# Antibody swaps against a Stentor coeruleus ubiquitin-like domain-containing protein

Target sequence: MEIRIQPSEYFMSDPFTISVPYTETLENTFYTITLTLNNYQVKEMNLFYKGRKLGPMNAKLNTFGLSDGETVELRKASSSCCVLI

Starting antibody Fv, each chain numbered sequentially: VH: DVQLQESGPSLVKPSQTLSLTCSVTGDSLSVPYLSWIRKFPGNRLEYMGYVFFDGTTGYNPSLKSRISITRDTSKNQYYLDLNSVTTEDTATYYCANNPLNYWGQGTLVTVSA VL: DIVLTQSPATLSVTPGNSVSLSCRASQSIKKYLHWYQQKSHESPRLLIKAASQSESGIPSRFSGSGSGTDFTLSINSVETEDFGMYFCQQGKTKLLTFGGGTKLEIK

Predicted complex (target, then binder):
Amino acid sequence: MEIRIQPSEYFMSDPFTISVPYTETLENTFYTITLTLNNYQVKEMNLFYKGRKLGPMNAKLNTFGLSDGETVELRKASSSCCVLI
Amino acid sequence: DVQLQESGPSLVKPSQTLSLTCSVTGDSLSVPYLSWIRKFPGNRLEYMGYVFFDGTTGYNPSLKSRISITRDTSKNQYYLDLNSVTTEDTATYYCANNPLNYWGQGTLVTVSA
Amino acid sequence: DIVLTQSPATLSVTPGNSVSLSCRASQSIKKYLHWYQQKSHESPRLLIKAASQSESGIPSRFSGSGSGTDFTLSINSVETEDFGMYFCQQGKTKLLTFGGGTKLEIK
């Protein structure tokens, strides 16, 4: 499955594509992103799909309704906020 | 927070293999990208290489025939092996998480006959 | 290979004065340039990443600027705890490289 990553300005990167298994976890998806954004940590990252923050970290990507070729936003994570419900 | 600590021998003889361990602890239990860096006498830093969470590695070309970086996911430990050392390999060795914002304390390794 | 050239090699300064440290890359690294401080008997500490992004807990007197090939670390009103080595590092490639360092010492 190929997913287009749209980074926020904080990451100082053009959009890029990652290739991950359809059943991949969110955690390993972040690790795959760090191969391209090797100047940033996973703890600085949140992914958003259609305005919804993806989580928890052990969830599989296929549970979020993602399909091949879709775009997800990469946003800077807040250091003091936990929004997962 | 992630804490890294290097361990291994402080003295190695020429032609032997230098073997170091990096132990990772803290509230972040996974280090998807771990690097080894060394500082020579005279304060020059050299990036040695990395290992990624899937086991893939990248090595500095100047070391590629002598270096191995591996991991044990069950122990949250990372290993540096440098073969056929000479006195020119005398340095302080660091492990660091990518993007190099967490560093171990460093361990001085002296290569001497 | 991306070569980073730091200048000056040594910079002597009276505390309270401001200084600028230079790092020049042999080819464009966009903004993927990082600055580290290393004091005697300590590990390197990341000060600034991506040319201008200050790390958490770094005093505001440290700032970074530049893009492409020319980068500057500025220290406004140097304090006695700031003396030590400063390194730049490129993060454009997965195999990273460091500059030769600038020693900041008391004048």

All structures and binding changes here are computed predictions, not experimental observations.

## Heavy-chain p.Pro32Gly + p.Phe53Tyr

Pro32 in CDR-H1 rests against target Tyr31, and Phe53 in CDR-H2 against target Asn28 and Tyr31. What does swapping both do?

The mutant ranks about level, so the parent sequence stays. Tyr53 adds a hydrogen bond to target Glu24, but Gly32 only grazes target Tyr31 and light-chain hydrogen bonds are lost. Gains and losses may cancel.

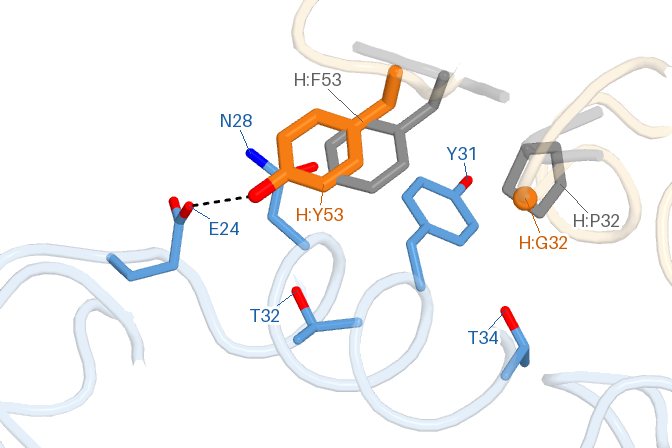
Heavy-chain p.Pro32Gly + p.Phe53Tyr near target Glu24, Asn28 and Tyr31, with old side chains gray, new ones orange and target residues blue. Throughout, dashed lines are the polar contacts of just the one model drawn; the description keeps to bonds found in a majority of the models.

## Heavy-chain p.Ser30Asp + p.Pro32Gly

Both CDR-H1 residues lean on target Tyr31. How do an acid and a flexible glycine fare here?

This mutant is expected to be a far weaker binder and is dropped. It has no reliable modelled pose, so contacts cannot explain why.

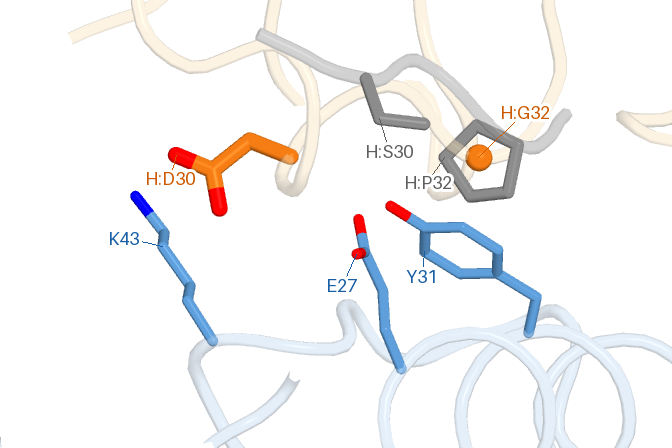
Heavy-chain p.Ser30Asp + p.Pro32Gly laid onto the earlier design's pose, near target Glu27, Tyr31 and Lys43.

## Heavy-chain p.Pro32Leu

What if leucine alone replaces the CDR-H1 proline lying against target Tyr31?

The swap is predicted to destabilize the complex greatly and is discarded. The pose is uncertain, though leucine may simply be too bulky here.

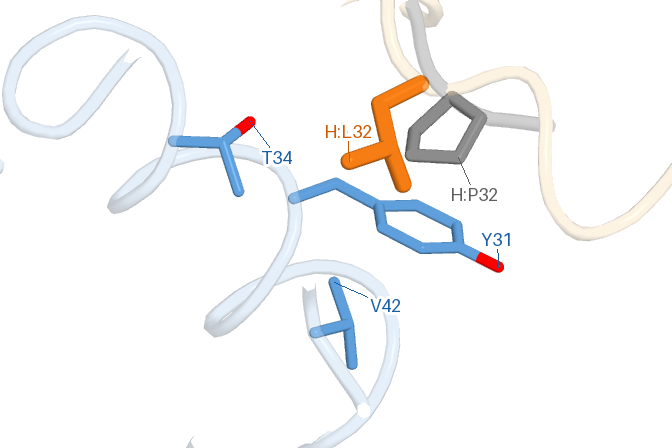
Heavy-chain p.Pro32Leu beside target Tyr31, Thr34 and Val42.

## Heavy-chain p.Pro99Ser + light-chain p.Gln53Trp

Pro99 in CDR-H3 touches target Asn39 and Gln41. Gln53 in CDR-L2 contacts target Tyr10 and Met12 and hydrogen-bonds to the former's backbone. What follows from replacing them?

The pair ranks worse and is set aside. Tryptophan may not reproduce glutamine's hydrogen bond, but without a dependable pose neither swap can be blamed.

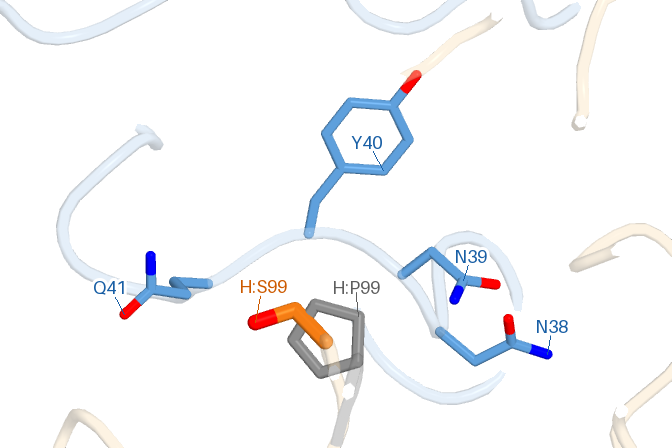
Heavy-chain p.Pro99Ser beside target Asn38 through Gln41.

## Heavy-chain p.Ser30Asp + p.Pro99Ala

Ser30 in CDR-H1 touches target Tyr31, while Pro99 in CDR-H3 meets target Asn39 and Gln41. How does this pairing do?

It comes out ahead in the prediction and becomes the parent sequence. Ala99 keeps the packing and adds a backbone hydrogen bond to target Asn39, while Asp30 only brushes target Gln41 and Lys43. Heavy-chain Asp1 gains a salt bridge to target Lys43, and heavy-chain Leu29 settles against target Glu27 and Tyr31. The benefit may come from this wider rearrangement.

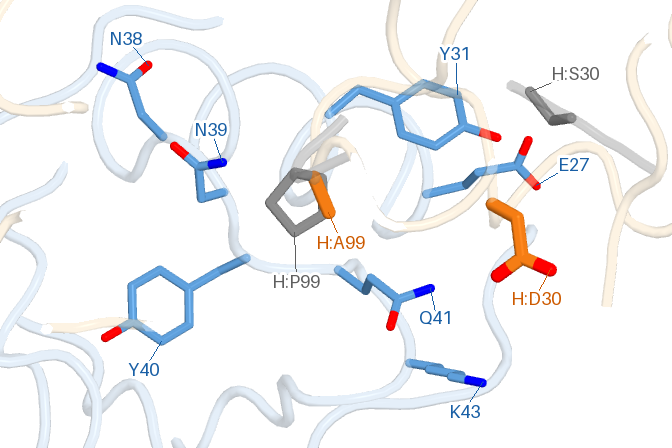
Heavy-chain p.Ser30Asp + p.Pro99Ala near target Tyr31, Asn39, Gln41 and Lys43.

## Light-chain p.Gly91Asp + p.Leu96Glu

In CDR-L3, the Gly91 backbone now hydrogen-bonds to target Asn38, which Leu96 skims. What do two acids do here?

They are expected to hurt badly and are not kept. No trustworthy pose emerges; burying negative charge beside a neutral loop is one possible cost.

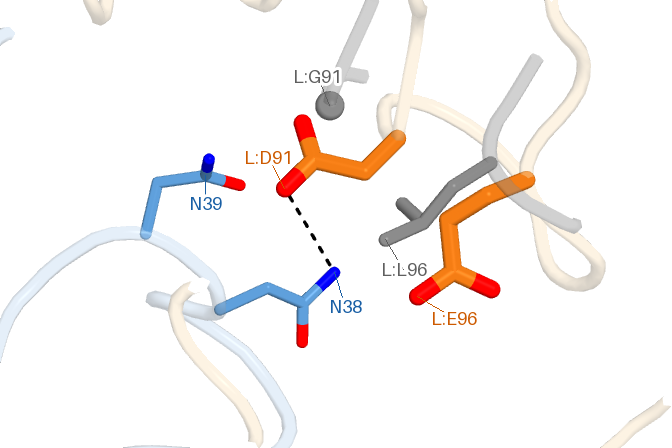
Light-chain p.Gly91Asp + p.Leu96Glu beside target Asn38 and Asn39.

## Heavy-chain p.Ala99Pro + light-chain p.Lys31Arg

Ala99 in CDR-H3 contacts target Gln41 and bonds to target Asn39 through its backbone. Lys31 in CDR-L1 lies against target Met12. What happens with proline restored and arginine added?

The mutant falls far behind in the prediction, leaving the parent sequence unchanged. Both new residues still pack, but the backbone bond disappears and heavy-chain Leu29 leaves target Tyr31 and Met57. Proline's rigidity may shift the fit, though arginine could contribute.

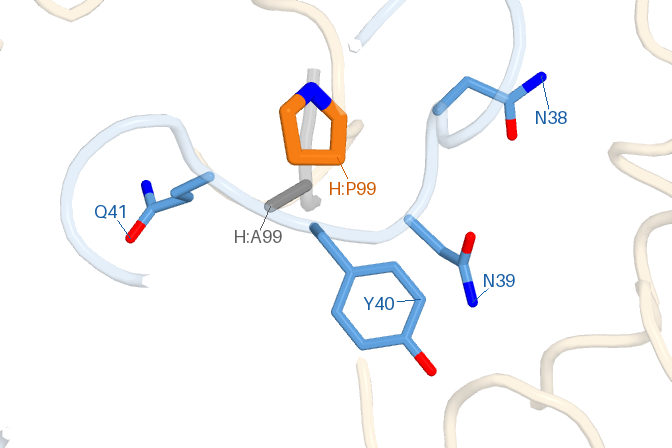
Heavy-chain p.Ala99Pro beside target Asn38 through Gln41.

## Light-chain p.His34Gln + p.Leu96Gln

His34 in CDR-L1 packs against and hydrogen-bonds to target Asn39; Leu96 in CDR-L3 hardly reaches target Asn38. How do glutamines compare?

A weaker binder is expected, so neither is retained. Gln34 preserves histidine's contacts and Gln96 packs against target Asn38. However, light-chain Gln89 loses its bond to target Asn39 and CDR-H3 loses packing on target Gln41, suggesting disturbed neighbours.

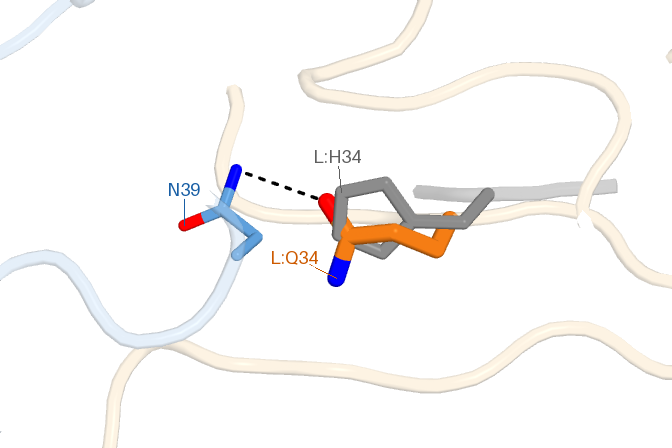
Light-chain p.His34Gln beside target Asn39.

## Heavy-chain p.Leu29Met

Leu29 in CDR-H1 nestles against target Glu27, Tyr31 and Met57. Does methionine change anything?

The prediction hardly moves, and leucine stays. Methionine reaches the same residues, so either hydrophobic side chain seems to serve.

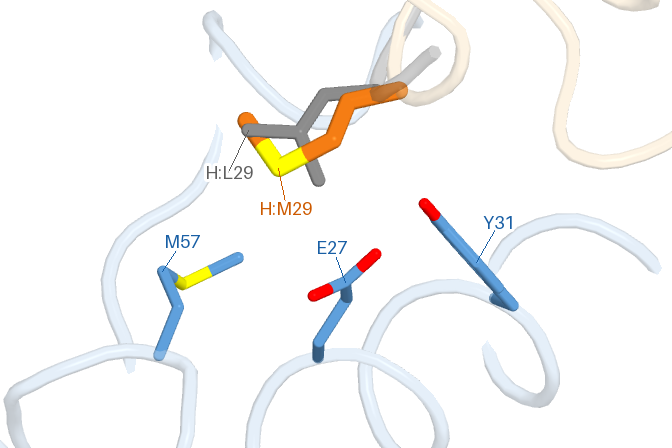
Heavy-chain p.Leu29Met among target Glu27, Tyr31 and Met57.

## Heavy-chain p.Phe53Tyr

Phe53 in CDR-H2 lies against target Asn28 and Tyr31. What does adding a hydroxyl do on its own?

The swap is predicted to stabilize the complex and joins the parent sequence. The ring keeps its packing while the hydroxyl hydrogen-bonds to target Glu24, the likely source of the gain.

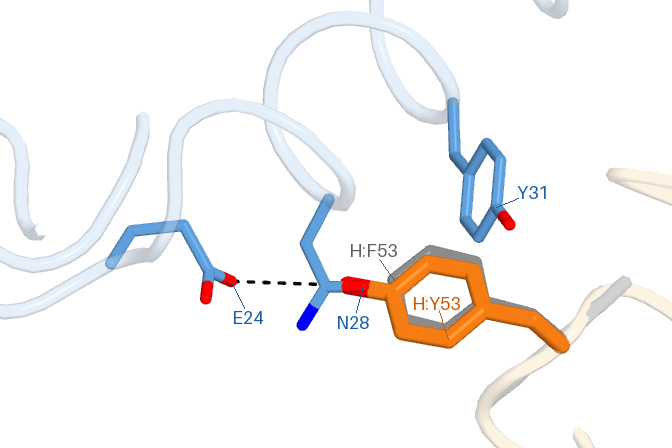
Heavy-chain p.Phe53Tyr beside target Glu24, Asn28 and Tyr31.

## Heavy-chain p.Asp54Asn

Asp54 in CDR-H2 has no lasting contact with the target. Does its charge matter?

The mutant ranks much the same and is not adopted. Asparagine makes no stable contact either, which probably explains the indifference.

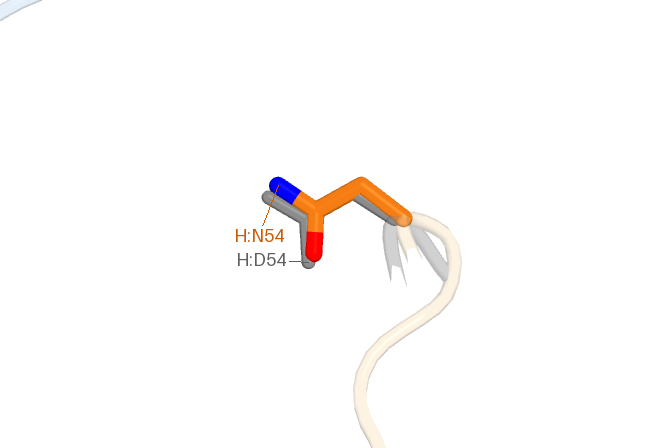
Heavy-chain p.Asp54Asn, with no target residue near enough to draw.

## Heavy-chain p.Pro32Gly + light-chain p.Ile29Val

Pro32 in CDR-H1 now touches target Tyr31 and Thr34, while Ile29 in CDR-L1 has no steady target partner. What comes of shrinking both?

The pair is expected to help and is carried forward. Gly32 barely meets target Tyr31, and Val29 stays out of contact. The heavy-chain Asp30 backbone bonds to target Gln41 and heavy-chain Asn98 packs against target Thr34, although hydrogen bonds to target Asn39 are lost. Glycine may let the loop resettle, but valine's share is unknown. Asp30 with Gly32 ranked far worse earlier, so context appears to matter.

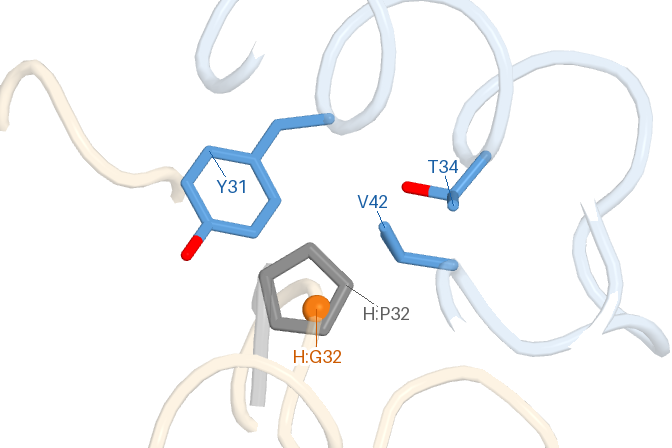
Heavy-chain p.Pro32Gly near target Tyr31, Thr34 and Val42.

## Heavy-chain p.Asp30Val + p.Ala99Ser

Asp30 in CDR-H1 bonds to target Gln41 through its backbone, and Ala99 in CDR-H3 sits against target Asn39 and Tyr40. How do valine and serine perform?

They rank far worse, and the parent sequence stands. Ser99 adds backbone hydrogen bonds to target Asn38 and Asn39, and Val30 packs against target Lys43. Yet heavy-chain Asp1 loses its salt bridge and heavy-chain Leu29 loses packing, which may outweigh those additions.

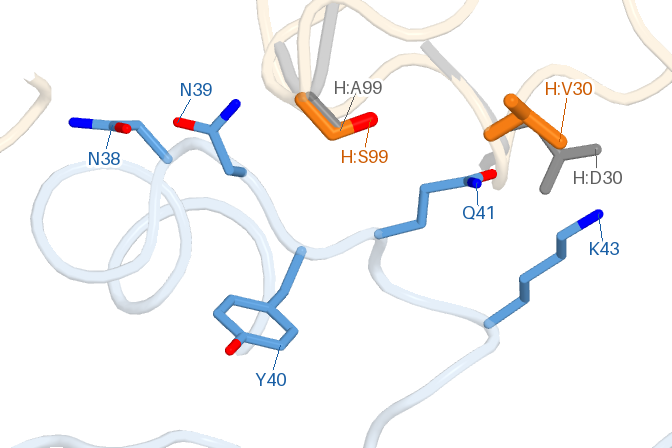
Heavy-chain p.Asp30Val + p.Ala99Ser near target Asn38, Asn39, Tyr40 and Lys43.

## Heavy-chain p.Asn101Ser + light-chain p.Tyr32Lys

Asn101 in CDR-H3 hydrogen-bonds to target Gln41, while Tyr32 in CDR-L1 only grazes target Met12 and Ser13. What do serine and lysine bring?

This mutant is expected to be a stronger binder and becomes the parent sequence. Ser101 keeps the bond, and Lys32 reaches the backbone of target Thr36. That new hydrogen bond may offset a lost salt bridge between light-chain Lys30 and target Asp14, though neither swap is tested alone.

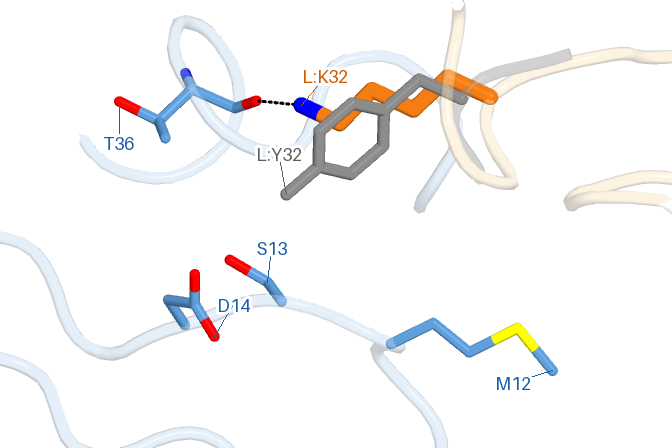
Light-chain p.Tyr32Lys near target Met12, Ser13, Asp14 and Thr36.

## Heavy-chain p.Tyr102Trp

Tyr102 in CDR-H3 hydrogen-bonds to target Lys43. How does a larger ring fare?

It is predicted to destabilize the complex severely, so tyrosine remains. Tryptophan lacks the hydroxyl and scarcely touches target Gln41 and Lys43. Heavy-chain Asp1 also loses its salt bridge, so leaving that lysine unpartnered is the likely cost.

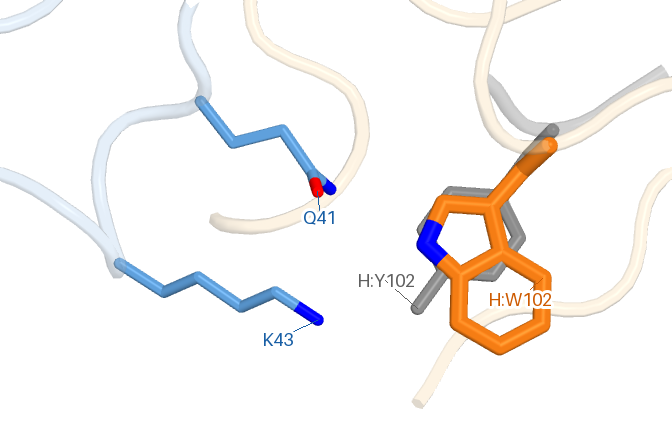
Heavy-chain p.Tyr102Trp beside target Gln41 and Lys43.

## Heavy-chain p.Tyr53Arg + light-chain p.Ser52Ile

Tyr53 in CDR-H2 bonds to target Glu24 and packs against target Asn28 and Tyr31; Ser52 in CDR-L2 brushes target Met12. What do arginine and isoleucine offer?

The pair comes out behind in the prediction and is dropped. Arg53 forms a salt bridge with target Glu27, bonds to target Asn28 and still touches target Tyr31, while Ile52 packs against target Met12. These contacts do not explain the decline, though losing the ring and its bond may matter.

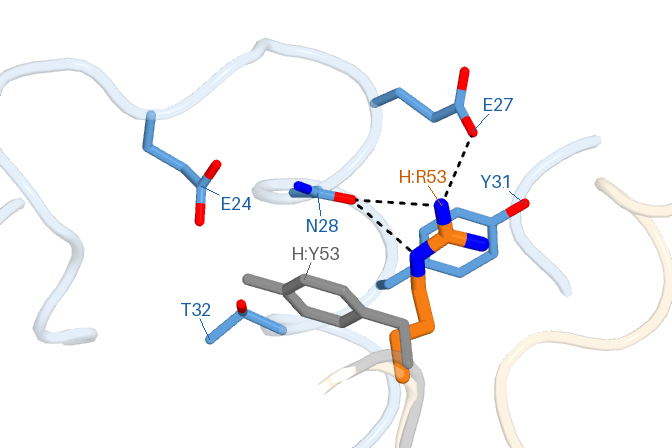
Heavy-chain p.Tyr53Arg near target Glu24, Glu27, Asn28 and Tyr31.

## Heavy-chain p.Tyr50Val + light-chain p.Ala50Met

Tyr50 in CDR-H2 covers target Leu35, and Ala50 in CDR-L2 lightly touches target Met12, Asn39 and Tyr40. What if one shrinks and the other grows?

The swaps are expected to hurt greatly and are discarded. Met50 packs against target Met12 and Tyr40, but Val50 loses contact. Heavy-chain Phe52 leaves target Tyr31 and Thr32, and heavy-chain Tyr53 lets go of target Glu24, suggesting the aromatic cluster has slipped.

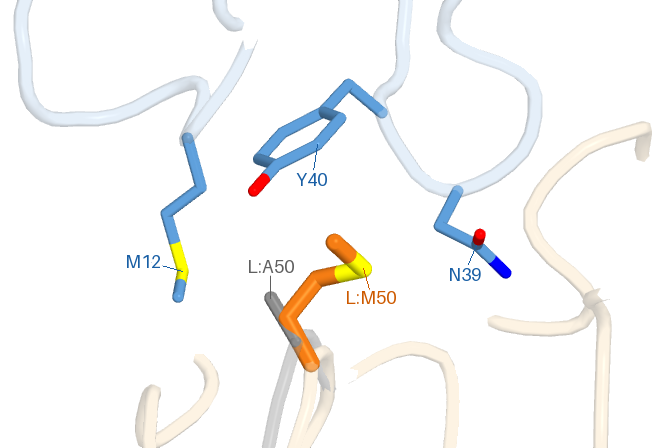
Light-chain p.Ala50Met beside target Met12, Asn39 and Tyr40.

## Heavy-chain p.Ala99Asn + light-chain p.His34Tyr

Ala99 in CDR-H3 meets target Asn39 and Tyr40, and His34 in CDR-L1 also touches that asparagine. How do larger polar residues do?

The mutant ranks far worse and is not kept. Both new residues hydrogen-bond to target Asn39, but light-chain Lys49 and Gln53 lose hold of target Tyr40. The added bulk may crowd this loop.

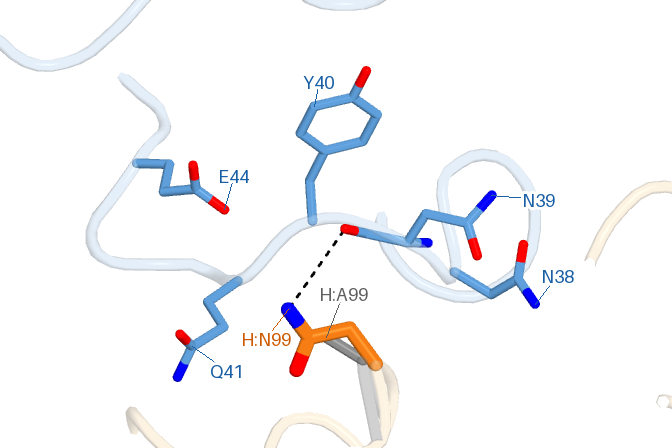
Heavy-chain p.Ala99Asn near target Asn38 through Gln41 and Glu44.

## The resulting design

The best design carries heavy-chain p.Ser30Asp + p.Pro32Gly + p.Phe53Tyr + p.Pro99Ala + p.Asn101Ser and light-chain p.Ile29Val + p.Tyr32Lys. It is expected to be a far stronger binder than the start, with a confidently modelled interface.

Final sequence: VH: DVQLQESGPSLVKPSQTLSLTCSVTGDSLDVGYLSWIRKFPGNRLEYMGYVFYDGTTGYNPSLKSRISITRDTSKNQYYLDLNSVTTEDTATYYCANNALSYWGQGTLVTVSA VL: DIVLTQSPATLSVTPGNSVSLSCRASQSVKKKLHWYQQKSHESPRLLIKAASQSESGIPSRFSGSGSGTDFTLSINSVETEDFGMYFCQQGKTKLLTFGGGTKLEIK

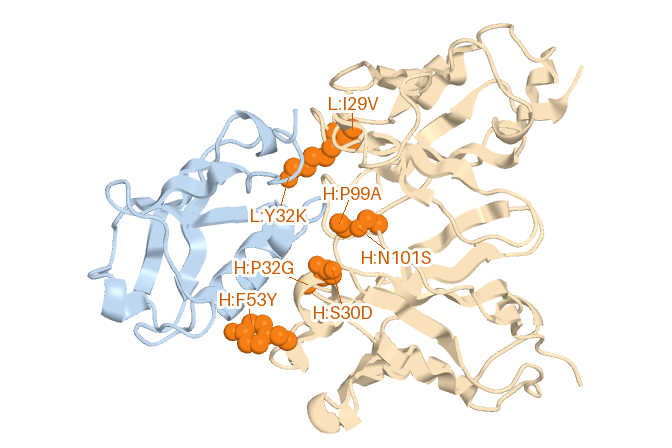
The final complex, with the target pale blue, the binder pale orange and side chains differing from the start as orange spheres.

## What this target wants

Along the target helix bearing Tyr31 and Leu35, the predictions favor aromatics at heavy-chain 33, 50, 52 and 53, with a hydroxyl at 53 for target Glu24. Heavy-chain 29 suits leucine or methionine.

At the target's Asn38 to Gln41 loop, they favor a snug fit: alanine at heavy-chain 99, polar residues at heavy-chain 98 and 101, and light-chain His34 and Gly91. Target Lys43 pairs with heavy-chain Asp1 and Tyr102. On the light chain, Lys49 meets target Glu44, Lys32 the backbone of target Thr36, and Gln53 target Tyr10, Met12 and Tyr40.

The predictions disfavor leucine at heavy-chain 32, tryptophan at heavy-chain 102 and paired acids in CDR-L3. They also warn against gaining local hydrogen bonds at the expense of established contacts elsewhere.